# Minibinder variants against a thioredoxin-family target

Target, Thiol-disulfide isomerase and thioredoxins: MDELEMIRRKKMLELMKRAGMIEVKPKRKVVIEVITAPGCPYCPIAVQMAKELEGKYEGVVARELSVATPEGQRKAMEHNILGTPTILIDNRVEFIGVPNFAEFEKRVRERLGLGAPR

Starting binder: DDEEIEEELNELLLAMYAMSYSQEELRNKKRARRIARRNIRYSRRILRRLKRVLRRARRRGKKRLIRRARKIIRLVKKQIRYYKRILRRALQ

In silico complex, binder last:
């Protein structure tokens, strides 16, 4: 193992400690919620992006919440959702509209305590 | 009746989300202006309908429906302000 990889590991551990990501529950650390609406043409794309991140990273859970459901309506009112799709990460609005995937992935990796995507 | 008013409020809440966009579209100033103007007009139509529903709820004295209508109205007003900010940035 080369010295550069050791430095990266140390920096990652420090970032995870500062973010509180190194607590003892590795199975679920980041919750992605995609707020959608019926007939929203960009909503399937955002949902697929969230599902791809759920499959790629341990500790990521992705959910779709439609404003057609009582839960989706409550979330939309609670967070003042102004349009769809809207992406919440750990109960905070992070993106309004379909994001760039690399930016979305970067934000998820930051919340997991990882570095920028490869 | 009360069921009709609640159903219309739910319909209008859903309708305020009928239009969508991608962040890529907002990078082009001409496209961003078009998106913002279209959404402002649409949201204003939703707001007018909400105000009529609020009047109906007030005439029937239905406090829960009045509160719900006012909450949705506040949200649509925030939506209009959001699109106005997009428009201002796209005009610079």
């Amino acid at each position: 193992m080369d010295e550069l990889e050791m430095i990266r590991r140390k920096k990652m551990l420090e970032l995870m400690k500062r973010a509180g990501m190194i607590e003892v529950k590795p199975k679920r650390k980041v919750v992605i919620e995609v707020i959608t609406a019926p007939g929203c043409p960009y909503c399937p794309i955002a949902v697929q992006m969230a599902k791809e991140l759920e499959g790629k990273y341990e500790g990521v859970v992705a959910r779709e919440l439609s404003v057609a459901t009582p839960e989706g309506q409550r979330k939309a009112m609670e967070h003042n959702i102004l349009g769809t799709p809207t992406i919440l990460i750990d109960n905070r609005v992070e993106f309004i509209g379909v994001p760039n995937f690399a930016e979305f992935e970067k934000r998820v990796r930051e919340r997991l305590g990882l570095g920028a995507p490869r | 009746d009360d069921e009709e008013i609640e159903e219309e409020l739910n319909e209008l809440l859903l309708a305020m989300y009928a239009m969508s966009y991608s962040q890529e579209e907002l990078r082009n100033k001409k496209r961003a202006r078009r998106i913002a103007r279209r959404n402002i007009r649409y949201s204003r139509r939703i707001l007018r309908r909400l105000k009529r529903v609020l009047r109906r709820a007030r005439r029937r004295g239905k406090k829960r429906l009045i509160r719900r209508a006012r909450k949705i109205i506040r949200l649509v007003k925030k939506q209009i302000r959001y699109y106005k900010r997009i428009l201002r940035r796209a005009l610079q």

All structures and changes in binding described here were computed, not measured.

## M to L at position 16, Y to M at position 17, Y to R at position 82

With these three mutations, computed binding went down sharply from the starting design, which remained the incumbent. Binder Y17 had rested against target V67, A76 and I81 through T84, hydrogen bonding to the I81 backbone. Methionine kept most of that packing but lost the bond. Binder Y82 had covered target L82 and I96, whereas arginine only grazed I96. Position 16 stayed peripheral. Elsewhere, binder Y21 lost its backbone hydrogen bond to target V98. No single mutation could be blamed.

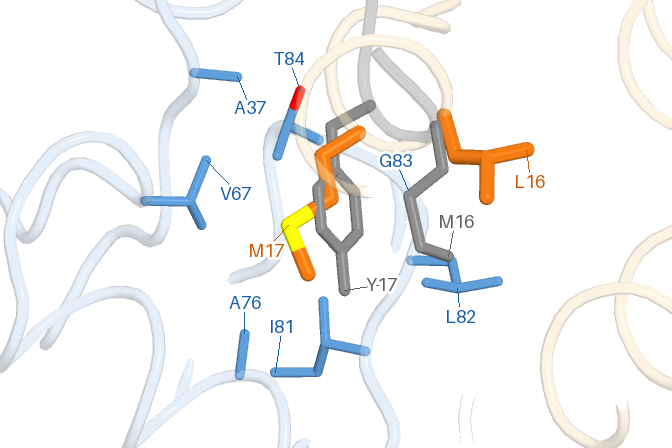
Binder Y to M at position 17 and M to L at position 16 near target V67, I81 and T84, with old side chains gray, new ones orange and target residues blue. The close-ups each come from a single predicted structure, whose polar contacts are dashed; the text goes by what most predictions agree on, which may be fewer bonds.

## K to Q at position 71

Computed binding stayed about level with this mutation, and it was not kept. Lysine and glutamine both lay against target M77, suggesting that this contact did not need a positive charge.

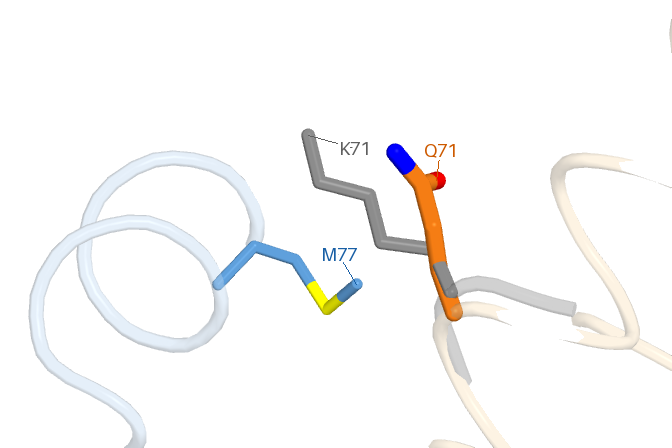
Binder K to Q at position 71 beside target M77.

## L to V at position 13, Y to L at position 17, Y to F at position 21

Computed binding went down for this variant, so the incumbent stood. Binder V13 touched target M77 in place of Q73. Binder L17 kept target V67, I81 and G83 and added a backbone-to-backbone hydrogen bond with T84, but gave up A76, L82 and the bond to I81. Binder F21 reproduced the tyrosine's contacts. The smaller side chains at 13 and 17 may have filled the surface less well, though neither was tested alone.

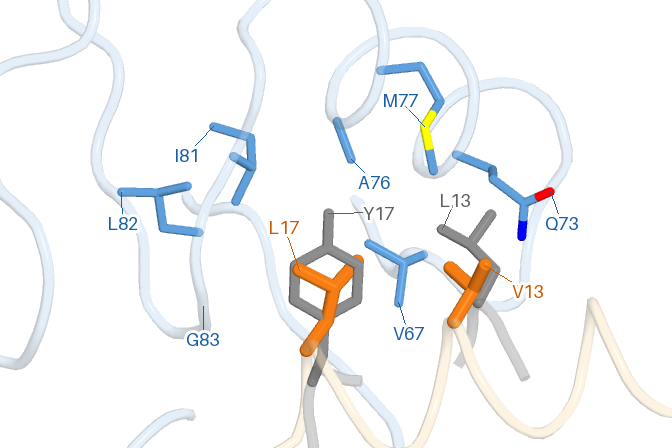
Binder Y to L at position 17 and L to V at position 13, with target V67, Q73, M77 and I81.

## Y to M at position 17, Y to F at position 21, K to Q at position 71

Together these mutations sent computed binding up, and all three passed into the new incumbent. Binder M17 lost the tyrosine's hydrogen bond to target I81, but nestled against V67, I81 and G83 and paired its backbone with that of T84. A flexible, nonpolar chain plausibly suited this greasy patch. Binder F21 still held target I96, G97 and V98 without a hydroxyl. Binder Q71 made no lasting contact, while binder L75 picked up target M77. The gain could not be assigned to one mutation.

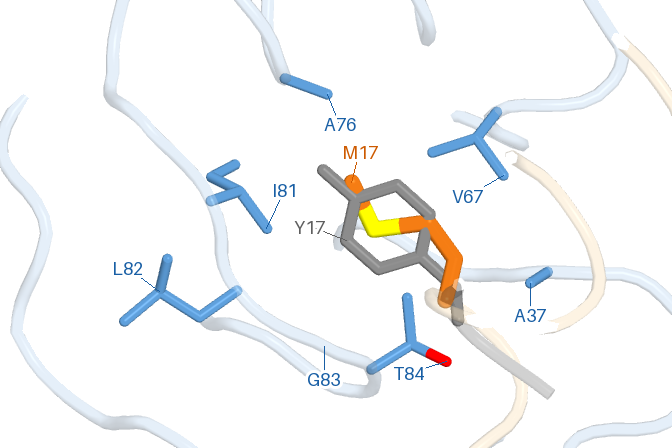
Binder Y to M at position 17 among target V67, I81, G83 and T84.

## L to I at position 14, E to S at position 25, K to L at position 78

This set left computed binding essentially unchanged and was not adopted. Binder I14 kept target A68 and traded V67 for P38. Binder S25 lost the glutamate's packing and hydrogen bond with target Y42, and binder L78 still touched target N80 without bonding to it. Those hydrogen bonds appeared to be worth little, unless opposing effects had cancelled.

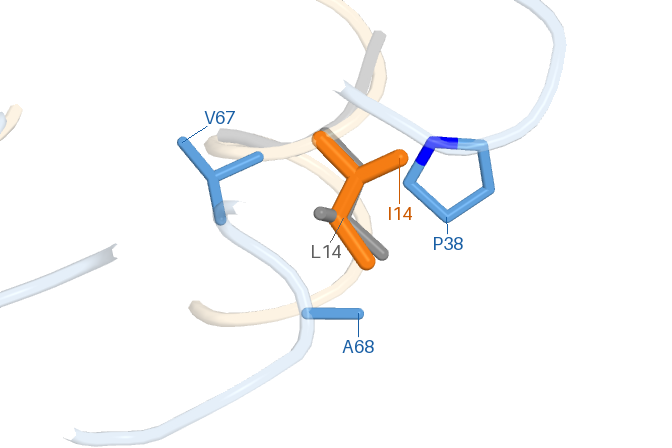
Binder L to I at position 14, with target P38, V67 and A68.

## Y to R at position 82

On its own, this mutation drove computed binding far down and was discarded. Arginine still lay against target L82 and I96, as tyrosine had, while binder K78 shifted from target N80 to L82. The contacts alone hardly explained so large a drop. Probably a charged group was a poor substitute for an aromatic ring over two hydrophobic side chains, which may also have hurt the first variant.

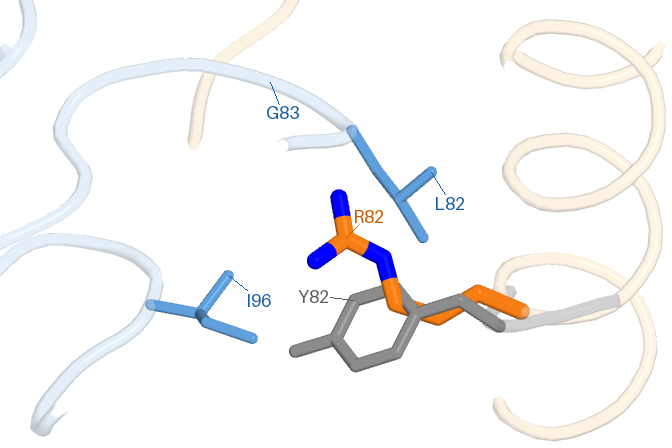
Binder Y to R at position 82, with target L82, G83 and I96.

## L to S at position 75

Computed binding fell steeply with serine here, and the incumbent kept its leucine. Binder L75 had leaned on target M77 and N80, but serine only brushed them, and binder L13 lost its own contact with M77. The small polar side chain likely left a gap in the nonpolar cluster where the binder's first and fourth helices met the target.

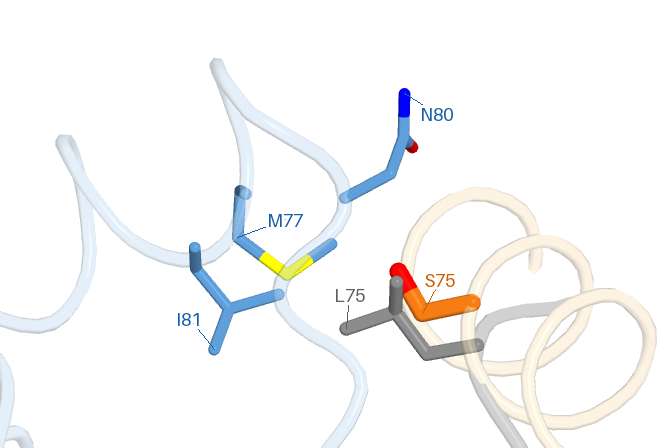
Binder L to S at position 75, with target M77, N80 and I81.

## M to N at position 17, A to Y at position 18, Q to M at position 79

This combination took computed binding far below the incumbent's and was dropped. No reliable bound structure emerged, so only the old contacts offered clues. Asparagine put a polar amide where binder M17 had met target V67 and I81. Binder A18 had sat close to target A37 through P41, perhaps leaving no room for tyrosine. Methionine could not replace the side-chain hydrogen bond from binder Q79 to the target L82 backbone. Any of these might have contributed.

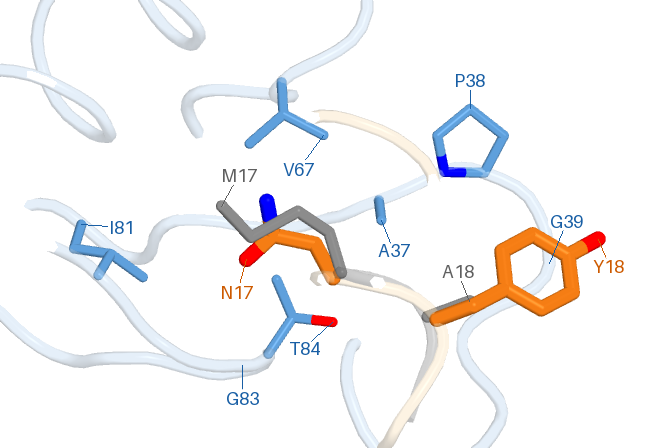
Binder M to N at position 17 and A to Y at position 18, with target A37, P38, V67 and I81.

## L to I at position 13, L to F at position 14, M to H at position 16

Computed binding went down heavily, and the incumbent was retained. The variant could not be placed on the target with confidence. Previously, binder L13 had contacted target Q73 and M77, binder L14 had sat on target V67 and A68, and binder M16 had scarcely reached target L82. Crowding by a ring at 14 or altered branching at 13 were possible causes, but neither was isolated.

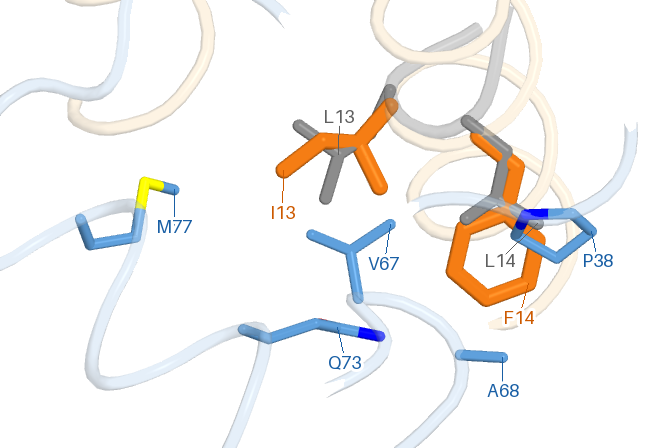
Binder L to F at position 14 and L to I at position 13, with target V67, A68, Q73 and M77.

## M to L at position 16, M to R at position 17, A to N at position 18

A large fall in computed binding followed these mutations, and none was carried forward. The bound arrangement was too uncertain to read. In the incumbent's geometry, binder R17 would have brought a charge to hydrophobic target V67 and I81, and binder N18 would have added bulk beside the target loop around P38. Both seemed likelier causes than the change at peripheral position 16.

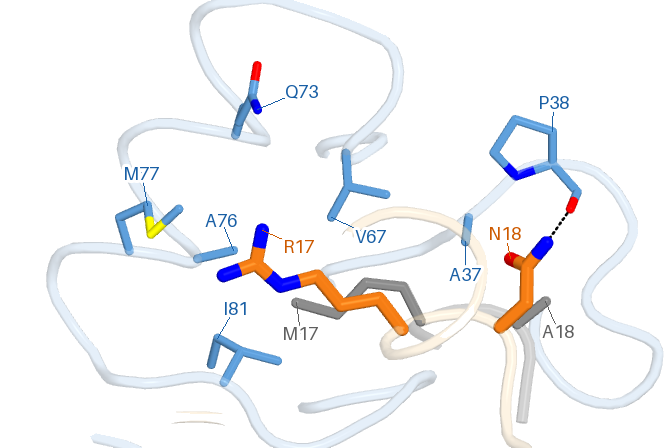
Binder M to R at position 17 and A to N at position 18, with target P38, V67, A76 and I81.

## M to I at position 17

Isoleucine brought computed binding down, so methionine stayed. Binder I17 preserved the backbone hydrogen bonds to target T84 and the packing with V67, but no longer reached I81 or G83. Binder L14 also slipped off target A68. Hydrophobicity alone was apparently not enough, and the longer, unbranched methionine seemed better able to span the patch.

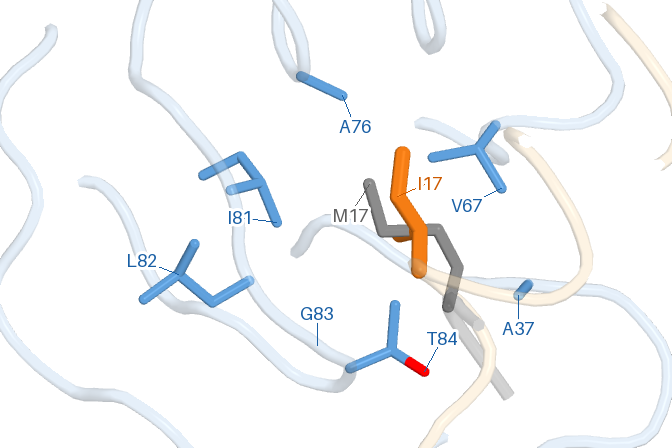
Binder M to I at position 17, with target V67, I81, G83 and T84.

## S to I at position 20

Computed binding dropped a long way with this loop mutation, leaving the incumbent in place. Serine had touched target Y42, and isoleucine reached C40 and P41 as well. However, binder F21 and Q23 both lost their backbone hydrogen bonds with target V98, and F21 came away from target G97. The bulky, branched side chain probably displaced the binder loop, gaining local packing at the expense of more valuable backbone pairing.

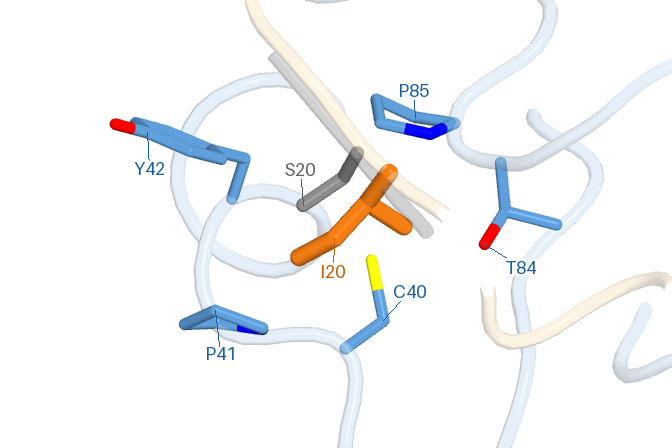
Binder S to I at position 20, with target C40, P41 and Y42.

## L to F at position 13

Computed binding went up with phenylalanine, and this variant became the incumbent. Binder L13 had contacted target Q73 and M77. The ring kept both and extended to V67 and A76. Its broad nonpolar face likely filled more of the space between the target helix and the V67 loop, next to the patch occupied by binder M17.

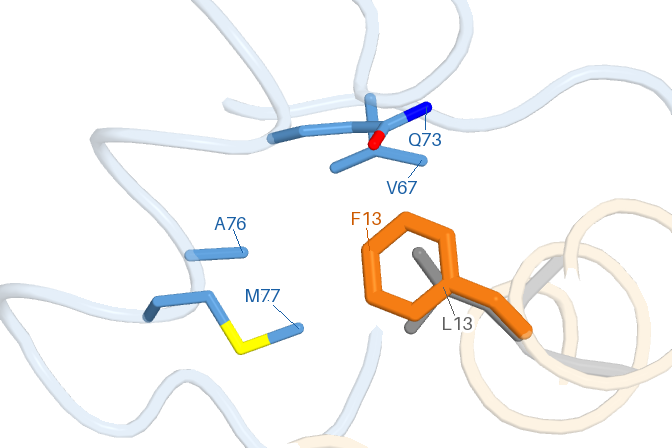
Binder L to F at position 13, with target V67, Q73, A76 and M77.

## K to M at position 78

Against the new incumbent, computed binding hardly moved, and lysine was retained. Methionine preserved the packing against target N80 but lost the hydrogen bond. As with the earlier leucine here, the result suggested that neither the bond nor the charge contributed much.

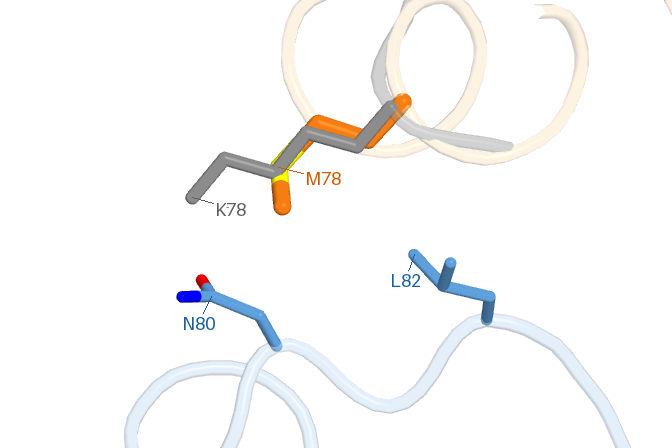
Binder K to M at position 78, with target N80 and L82.

## I to V at position 72

This mutation made no appreciable difference to computed binding and was set aside. Both side chains only skimmed target M77, so trimming one carbon presumably removed little useful surface. Binder M17 lost its packing against target T84 without evident cost.

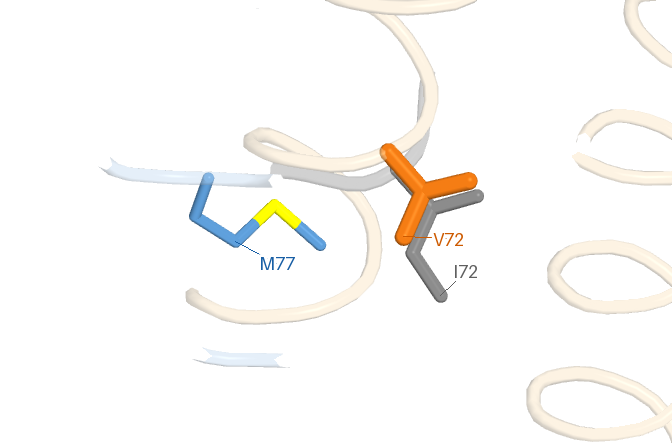
Binder I to V at position 72 near target M77.

## M to R at position 17, E to F at position 25, Y to S at position 82

Computed binding went far down for this variant, and the incumbent held. No trustworthy complex was predicted. Binder M17 had covered target V67 and I81, and binder Y82 had covered target L82 and I96, so a charged residue and a small polar one plausibly undermined both hydrophobic patches. Phenylalanine also could not supply binder E25's hydrogen bond to target Y42. The separate effects remained unresolved.

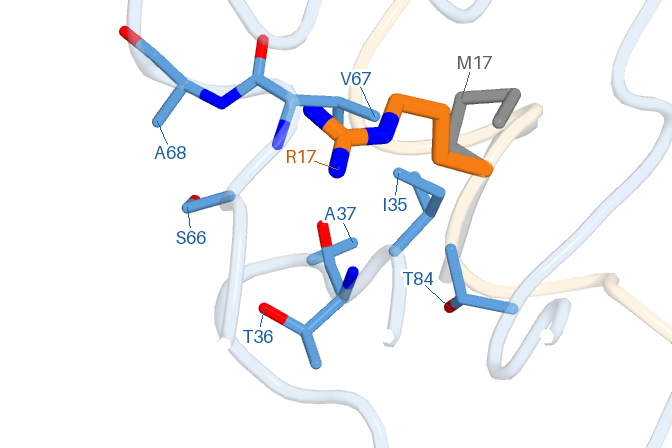
Binder M to R at position 17, laid onto the earlier design's pose, with target A37, V67, A68 and T84.

## The final design

The best design overall was the last incumbent: DDEEIEEELNELFLAMMAMSFSQEELRNKKRARRIARRNIRYSRRILRRLKRVLRRARRRGKKRLIRRARQIIRLVKKQIRYYKRILRRALQ

It carried L to F at position 13, Y to M at position 17, Y to F at position 21 and K to Q at position 71. Its computed binding was far above that of the start, and its interface was predicted with confidence.

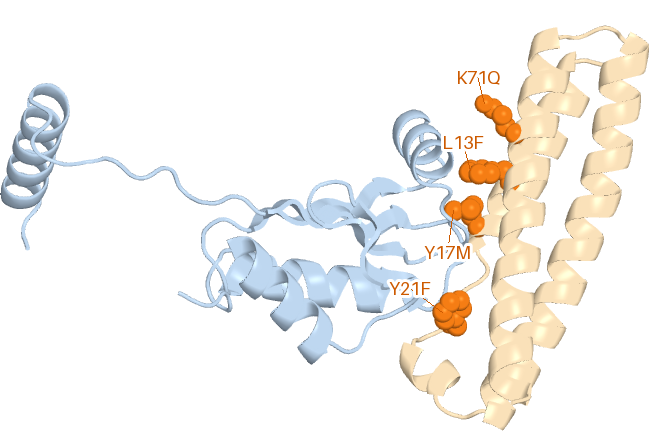
The whole final complex, with the target pale blue, the binder pale orange and side chains that differ from the start as orange spheres.

## What the predictions favored

The predictions favored well-fitted nonpolar side chains over target V67, A76, M77 and I81. On the binder, that meant phenylalanine at 13, methionine at 17 and leucine at 75, with an aromatic ring at 82 covering target L82 and I96. They also favored a small residue at binder position 20, in a loop region whose backbone paired with target T84 and V98. Binder F21 on target I96 and G97, and binder Q79 bonding to the target L82 backbone, completed this arrangement, although neither position was varied alone.

Binder positions 71, 72 and 78 tolerated the substitutions tried. The clearest things to avoid, each predicted to weaken binding by itself, were isoleucine at 17 or 20, serine at 75 and arginine at 82. Asparagine or arginine at 17, larger residues at 18 and phenylalanine at 14 were also suspect, but appeared only in combination. Added contact was favored where it extended the hydrophobic patch, and disfavored where it cost the backbone pairing with target V98.